# Shaping a helical minibinder against an archaeal Zn-ribbon protein

## The starting interface

We began with a three-helix minibinder of 66 residues, set against a Zn-ribbon-containing protein from Methanopyri. Every structure and binding effect here was computed, and none was measured.

Target sequence: MSLRCPRCGGPVRPSLDRLECEECEWSKELRSRPRKDTRLKWMKEYARRFLREEFDDCGVSEVIVRGPRGKGAGYLAATVYVDDHHKAIGKDGSRVKEVEEKLETLADELGVPPVRITVHPSSALGRR

Starting design: QRAYRRMFEERAAELKELLENRGGEIDIDKVYFPLFTAQHNMRQAGISDSPEFQDLRRRAFEILLQ

Here is the predicted structure of the unmutated complex.
């Protein structure tokens, strides 16, 4: 269920600078477009919380998200410290890849780099 | 699934708290983020759009569109 148009009740398509009704001519400029540094901060905060929830069954001690790193647009580097890191990684890294894909959906909507996840044992916590 | 549902509930509650705070000027960025992420999570988890959340979204849009 999407946002609803105040004129006709139809679905509204949000963007970073305006809202547009899909069924009528209603549109509205947002008061200010979120800047890229603000969107990066949002994505990092979202990723920290999402990763803690997604890997909860593995015993999450901490999640740290940094970046962007790498060449060009880069990526956001997420490090997840867990008690059961094999469970978090999954067969051939499949669990980590699935979670990266879930986060990519929001990253794309925010126009920010994708998140890449590294899993460490909780015993590594406290080192840089 | 479960992460999306829990985060939807948290972001919707955050949005409700911000909208009920009448004592100061509301930071647009603090309204936009919980609104955007709550809607994203609701969509991903297939959660029905409740009348309470519809009202929060409408009130948030009024602030964002001033």

The binder's first helix lay along a target helix, with Ala3, Tyr4 and Met7 around target Phe50. Arg6 and Glu10 formed salt bridges to target Glu53 and Arg49, respectively. On the second helix, Tyr32 and Phe33 covered target Trp42, Asn41 hydrogen-bonded to target Tyr46, and Arg43 paired with target Glu109. The third helix rested Phe61 and Leu65 against target Leu19.

## The central helix and its flanks

Our first candidate was E10Q/D29Q/F36L, and the predicted outcome was a large loss of affinity. In the parent sequence, meaning the best design so far, Glu10 had its salt bridge, Asp29 leaned on target Trp42, and Phe36 grazed target Glu109. The variant could not be placed reliably, so the lost charge pair was only a possible cause.

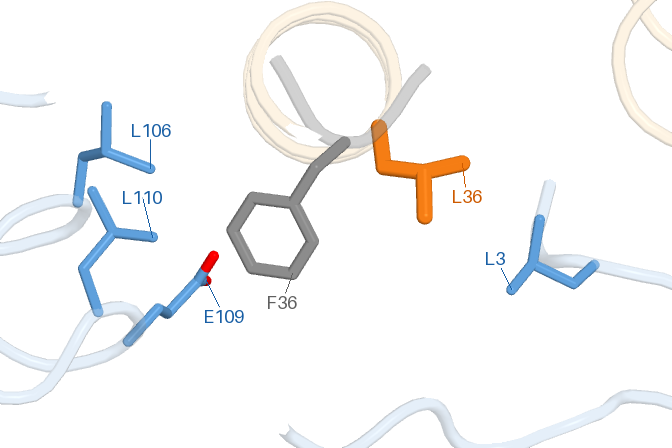
F36L is overlaid on the earlier pose, with the old side chain gray, the new one orange, and target Leu3, Leu106, Glu109 and Leu110 blue. Only one of the repeated predictions is pictured each time, with dashes for its possible hydrogen bonds; only those that persist from model to model count as bonds in the text.

The E62R variant, built from the same parent, was predicted to be a far weaker binder. Glu62 had no lasting contact with the target, and the variant had no dependable pose. The contacts did not explain why this charge reversal cost so much.

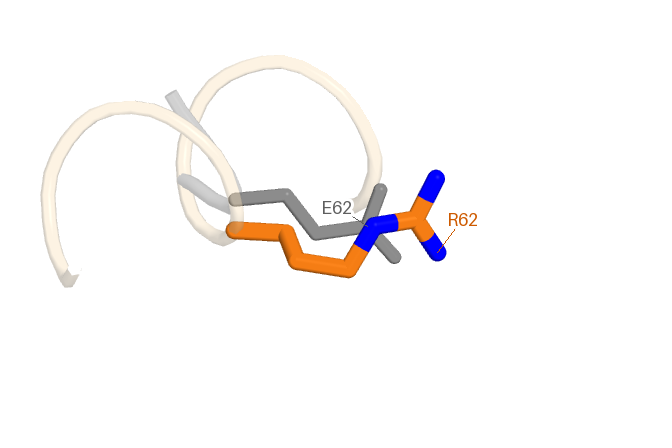
E62R is overlaid on the earlier pose, with no target residue near enough to draw.

After Y32I/F33E/D49V, the binder was expected to hold on more loosely. Tyr32 had touched target Leu30 and Pro34 and shared Trp42 with Phe33, while Asp49, in a binder loop, only brushed the target's N-terminus. The new pose was uncertain, but removing aromatic rings and putting a charge beside a tryptophan plausibly spoiled a hydrophobic patch.

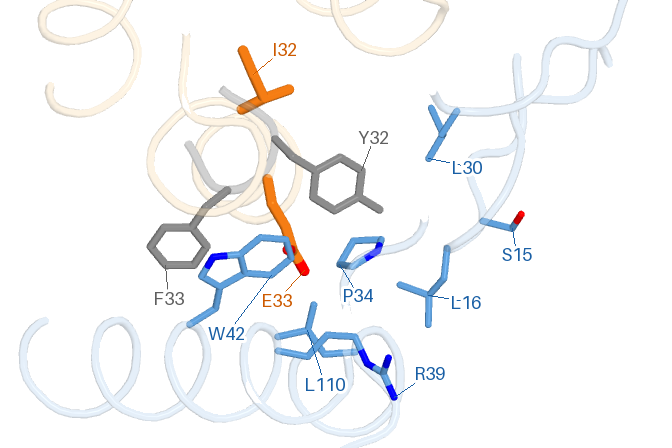
Y32I/F33E is overlaid on the earlier pose near target Leu30, Pro34 and Trp42.

For D29N/F36W/Q66L, the computed verdict was worse. Trp36 reached target Ser15, Leu16, Glu109 and Leu110, well beyond the old phenylalanine, and Leu66 turned a glancing contact with target Arg31 into a backbone hydrogen bond. Asn29, however, only skimmed target Trp42, where Asp29 had rested. Added contacts did not guarantee a better design.

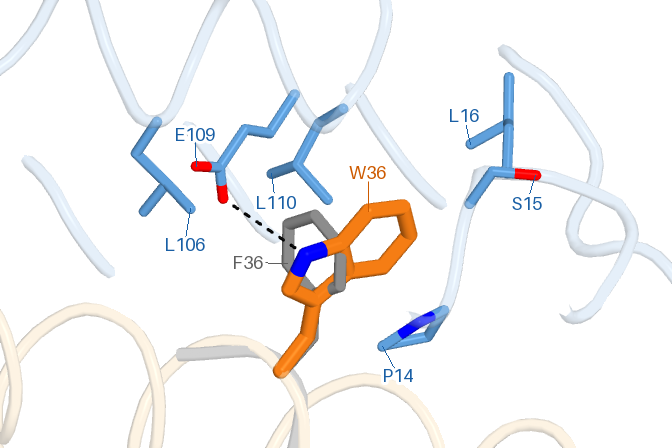
F36W is shown among target Ser15, Leu16, Glu109 and Leu110.

Next came Y32W/R43K, with essentially no predicted change in affinity. Trp32 kept target Pro34 and Trp42, left Leu30, reached Leu110 and hydrogen-bonded to the Leu16 backbone. Lys43 gave up the salt bridge to target Glu109 and sat near target Arg13, another positive charge. A gain and a loss may have cancelled, and the starting design remained the parent sequence.

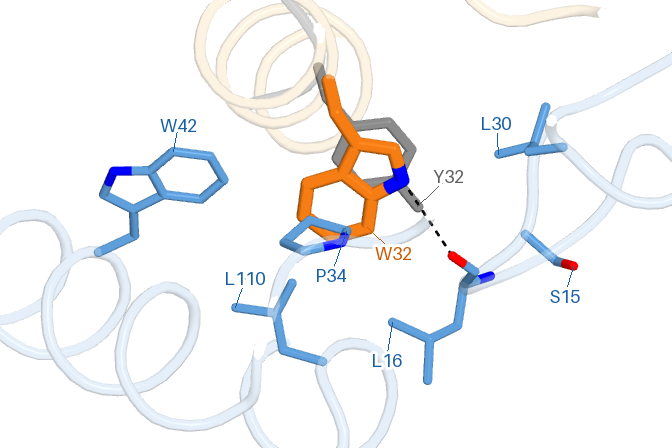
Y32W is shown with target Leu16, Pro34, Trp42 and Leu110.

## Around the target's Leu106 and N-terminus

The H40F/R58D variant was modelled as the stronger binder and became the parent sequence. Phe40 kept histidine's contacts with target Thr105 and Leu106 and added Glu109. Arg58 had lacked a steady partner, whereas Asp58 lay against target Met1 and Ser2 and hydrogen-bonded to the backbone of Ser2 and Leu3. A short carboxylate suits exposed backbone amides, and a phenyl ring suits a leucine surface, so either could have helped. Binder Gln66 also gained a backbone hydrogen bond to target Arg31.

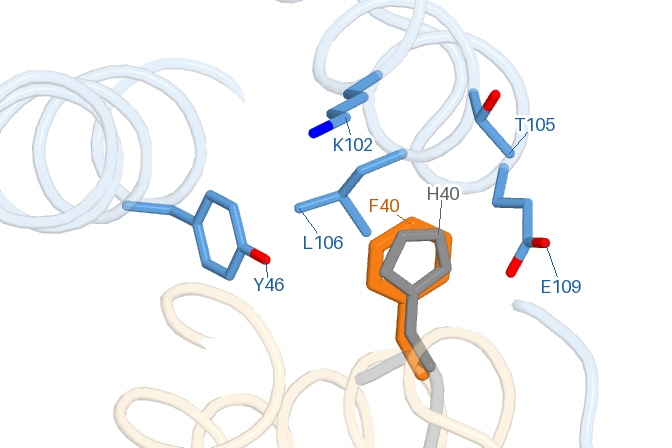
H40F is shown beside target Tyr46, Thr105, Leu106 and Glu109.

## Along the target's Trp42 and Arg49 helix

After R11F/Y32L, the predicted grip was far looser. Arg11 had sat near the like charge of target Arg49, so its removal looked harmless. Tyr32 in this parent hydrogen-bonded to the backbone of target Ser15 and Leu16, which a leucine side chain cannot do. Without a trustworthy pose for the variant, though, neither mutation could be blamed.

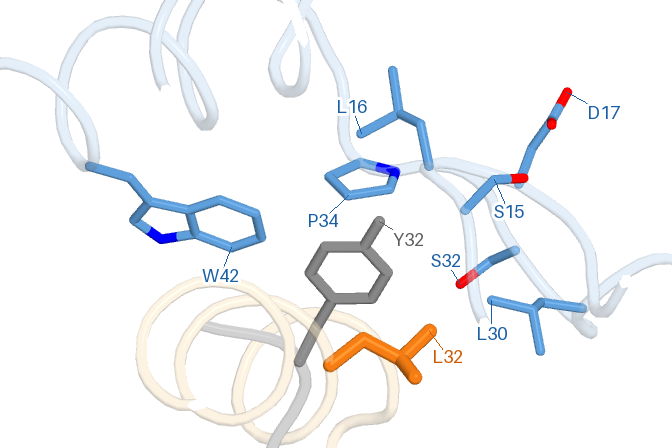
Y32L is overlaid on the earlier pose near target Ser15, Leu16, Pro34 and Trp42.

For M7L/E62R, the computed call was better, and both mutations were carried forward. Leu7 retained methionine's contacts with target Tyr46, Arg49 and Phe50 and added Glu53, while Arg62 just brushed target Leu3. Since E62R alone had fared badly, a snugger fit of the branched leucine was a reasonable inference, although the background had also changed.

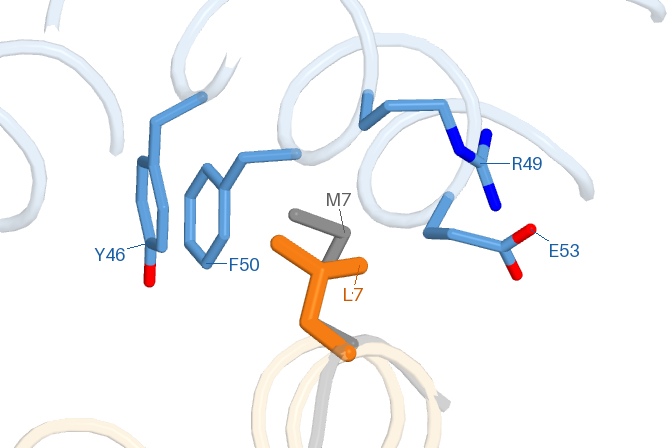
M7L is shown against target Tyr46, Arg49, Phe50 and Glu53.

E10Q/D29Q/F36L then returned on this newer parent, and the prediction was a large loss of affinity. Gln10 let go of target Arg49, Gln29 was as peripheral as Asp29, and Leu36 lost the patch around target Leu16, Leu106 and Leu110 that Phe36 had come to occupy. The binder shifted, and its Tyr32 lost its hydrogen bonds to the target backbone and its contact with Trp42. Weakening several anchors at once may have unseated it.

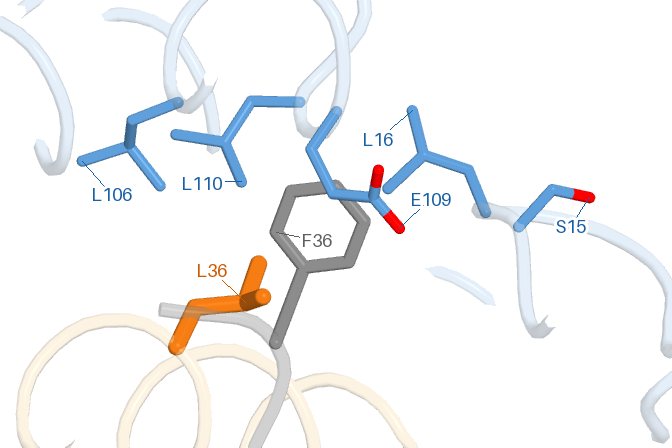
F36L is shown with target Ser15, Leu16, Leu106, Glu109 and Leu110.

The R11F/F36L/T37A variant was predicted to bind more strongly and became the parent sequence. Position 11 exchanged a salt bridge with target Glu45 for packing against Tyr46 and Arg49, and binder Glu14 gained a salt bridge to that same arginine. The smaller Leu36 and Ala37 kept only light contact where their predecessors had packed. A ring lying against tyrosine and arginine offered an attractive explanation, but this candidate did not isolate it.

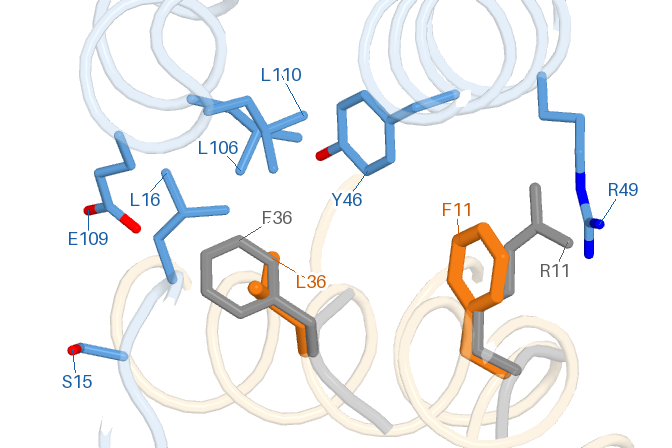
F36L and R11F are shown with target Leu16, Tyr46, Arg49 and Leu110.

After E14K/R62Y, the binder was expected to hold the target more loosely. Lys14 lost the salt bridge to target Arg49, and binder Phe11 slipped off that arginine too. Tyr62 found target Met1, where Arg62 had no stable contact, but this apparently did not make up for reversing a complementary charge.

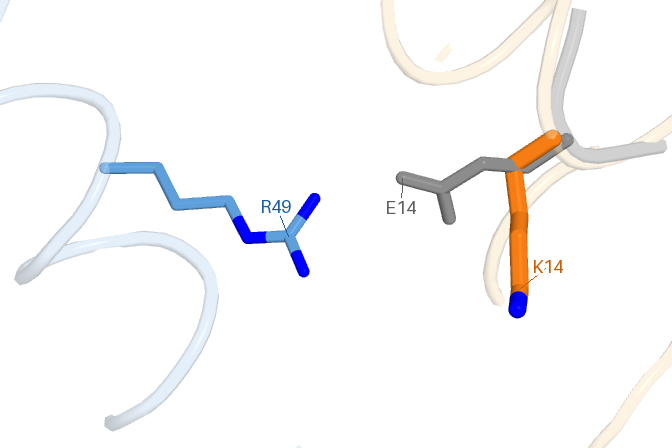
E14K is shown with target Arg49.

For L7P/E10H, the computed verdict was far worse. Pro7 touched only target Glu53, abandoning leucine's seat on Tyr46, Arg49 and Phe50. His10 still hydrogen-bonded to target Arg49, but the salt bridge was gone. Proline also lacks the amide hydrogen that a helix needs, so the damage may have involved both the interface and the helix itself.

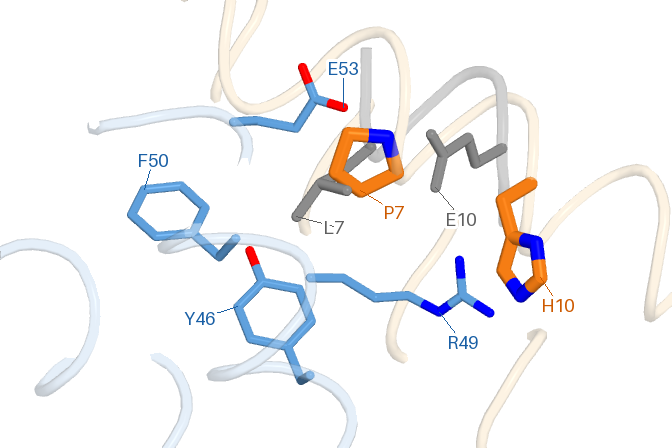
L7P/E10H is shown against target Tyr46, Arg49, Phe50 and Glu53.

## The second and third helices and the target's loops

Next was F40H/D58Q, for which predicted affinity was about unchanged, and the parent sequence stayed. His40 kept target Thr105 and Leu106 but lost Tyr46 and Glu109. Gln58 lay along the target's N-terminus and preserved the hydrogen bond to the Leu3 backbone, though not the one to Ser2. Both positions seemed to allow an alternative that did similar work.

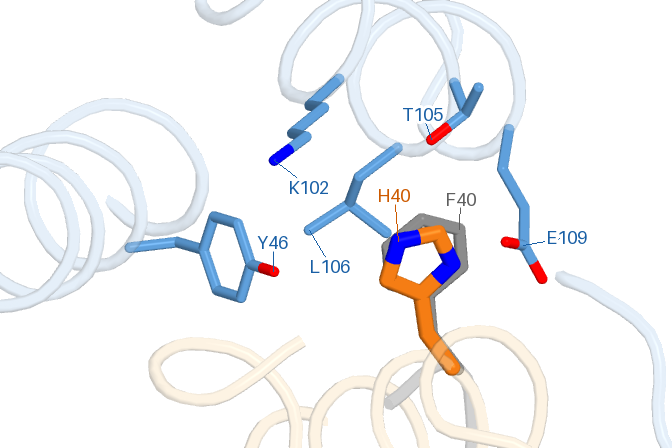
F40H is shown beside target Tyr46, Thr105, Leu106 and Glu109.

The D29Q variant was modelled as neither stronger nor weaker, and it was not kept. Asp29 had grazed target Thr38 and Trp42, whereas Gln29 rested on Pro34. This tolerance suggested that D29Q had not been the main trouble in E10Q/D29Q/F36L. With F36L also accepted in other company, suspicion fell on E10Q, though only indirectly.

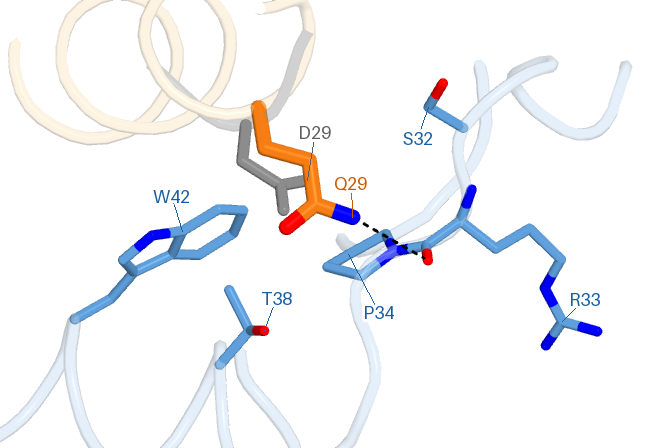
D29Q is shown near target Pro34, Thr38 and Trp42.

After N41H/D58N, the predicted hold was far looser. His41 kept the hydrogen bond to target Tyr46 and added contact with Phe50, while Asn58 bonded to the backbone of target Met1 in place of Ser2 and Leu3. Despite some new contacts elsewhere, binder Ala3, Leu7 and Tyr32 lost target Phe50, Tyr46 and Trp42, respectively. The bulkier histidine may have disturbed the central packing, or the neutral amide may have anchored the N-terminus less well.

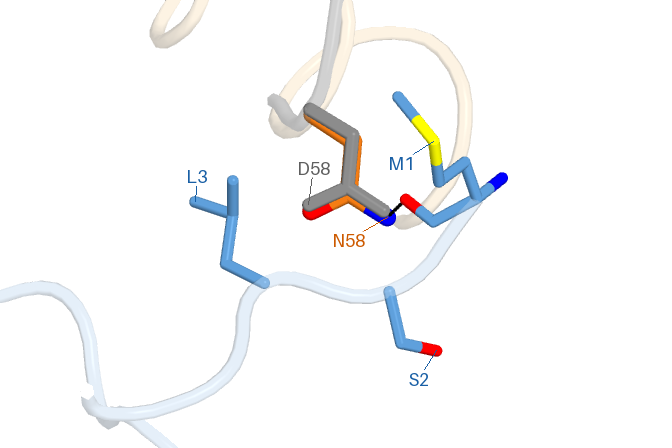
D58N is shown with target Met1, Ser2 and Leu3.

For Y32L alone, the computed call was better, and the mutation was kept. Leu32 surrendered tyrosine's hydrogen bonds to the target backbone and its contacts with Leu16 and Leu30, but stayed on Pro34 and Trp42. Binder Leu36 now settled against target Leu16, perhaps because the smaller neighbour left room. R11F/Y32L had fared very badly earlier, yet here both were present. The intervening mutations, possibly F36L one turn away, seemed to have changed what fitted.

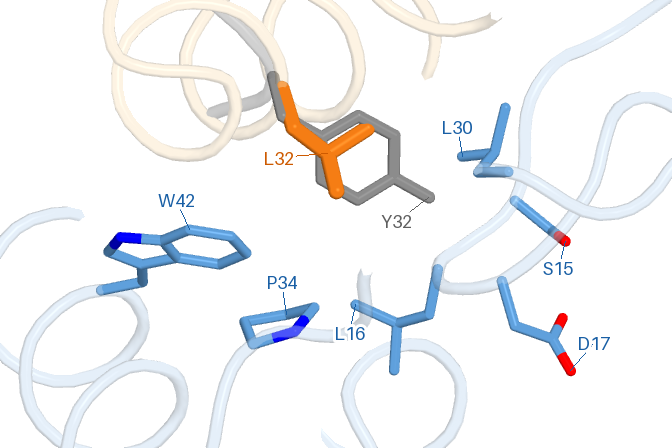
Y32L is shown among target Leu16, Leu30, Pro34 and Trp42.

## The interface as a whole

That candidate was the best overall and was predicted to bind far better than the start. It carried M7L/R11F/Y32L/F36L/T37A/H40F/R58D/E62R.

Final design: QRAYRRLFEEFAAELKELLENRGGEIDIDKVLFPLLAAQFNMRQAGISDSPEFQDLRDRAFRILLQ

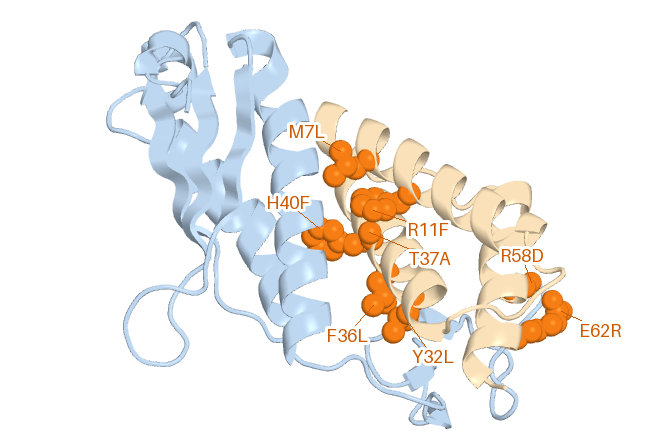
The final complex is shown with the target pale blue, the binder pale orange, and side chains that differ from the start as orange spheres.

So what did this target want? On the binder's first helix, the predictions favored hydrophobic side chains, leucine at 7 and phenylalanine at 11, against target Tyr46 and Arg49. Complementary charges surrounded them, with glutamates at 10 and 14 for target Arg49 and arginine at 6 for target Glu53.

On the second helix, they favored leucines at 32 and 36 together, Phe33 over target Trp42, a ring at 40 against target Leu106, a compact Asn41 bonding to target Tyr46, and Arg43 opposite target Glu109. On the third, the favored design set Phe61 and Leu65 on target Leu19 and used Asp58 to bond to the target's N-terminal backbone, with glutamine tolerated there alongside His40.

The predictions disfavored combinations that removed the acids facing target Arg49, put proline in the first helix, placed a charge at 33 or enlarged residue 41. They also argued for judging each mutation in its context, because the same substitution could belong to a predicted loss in one parent sequence and a predicted gain in another.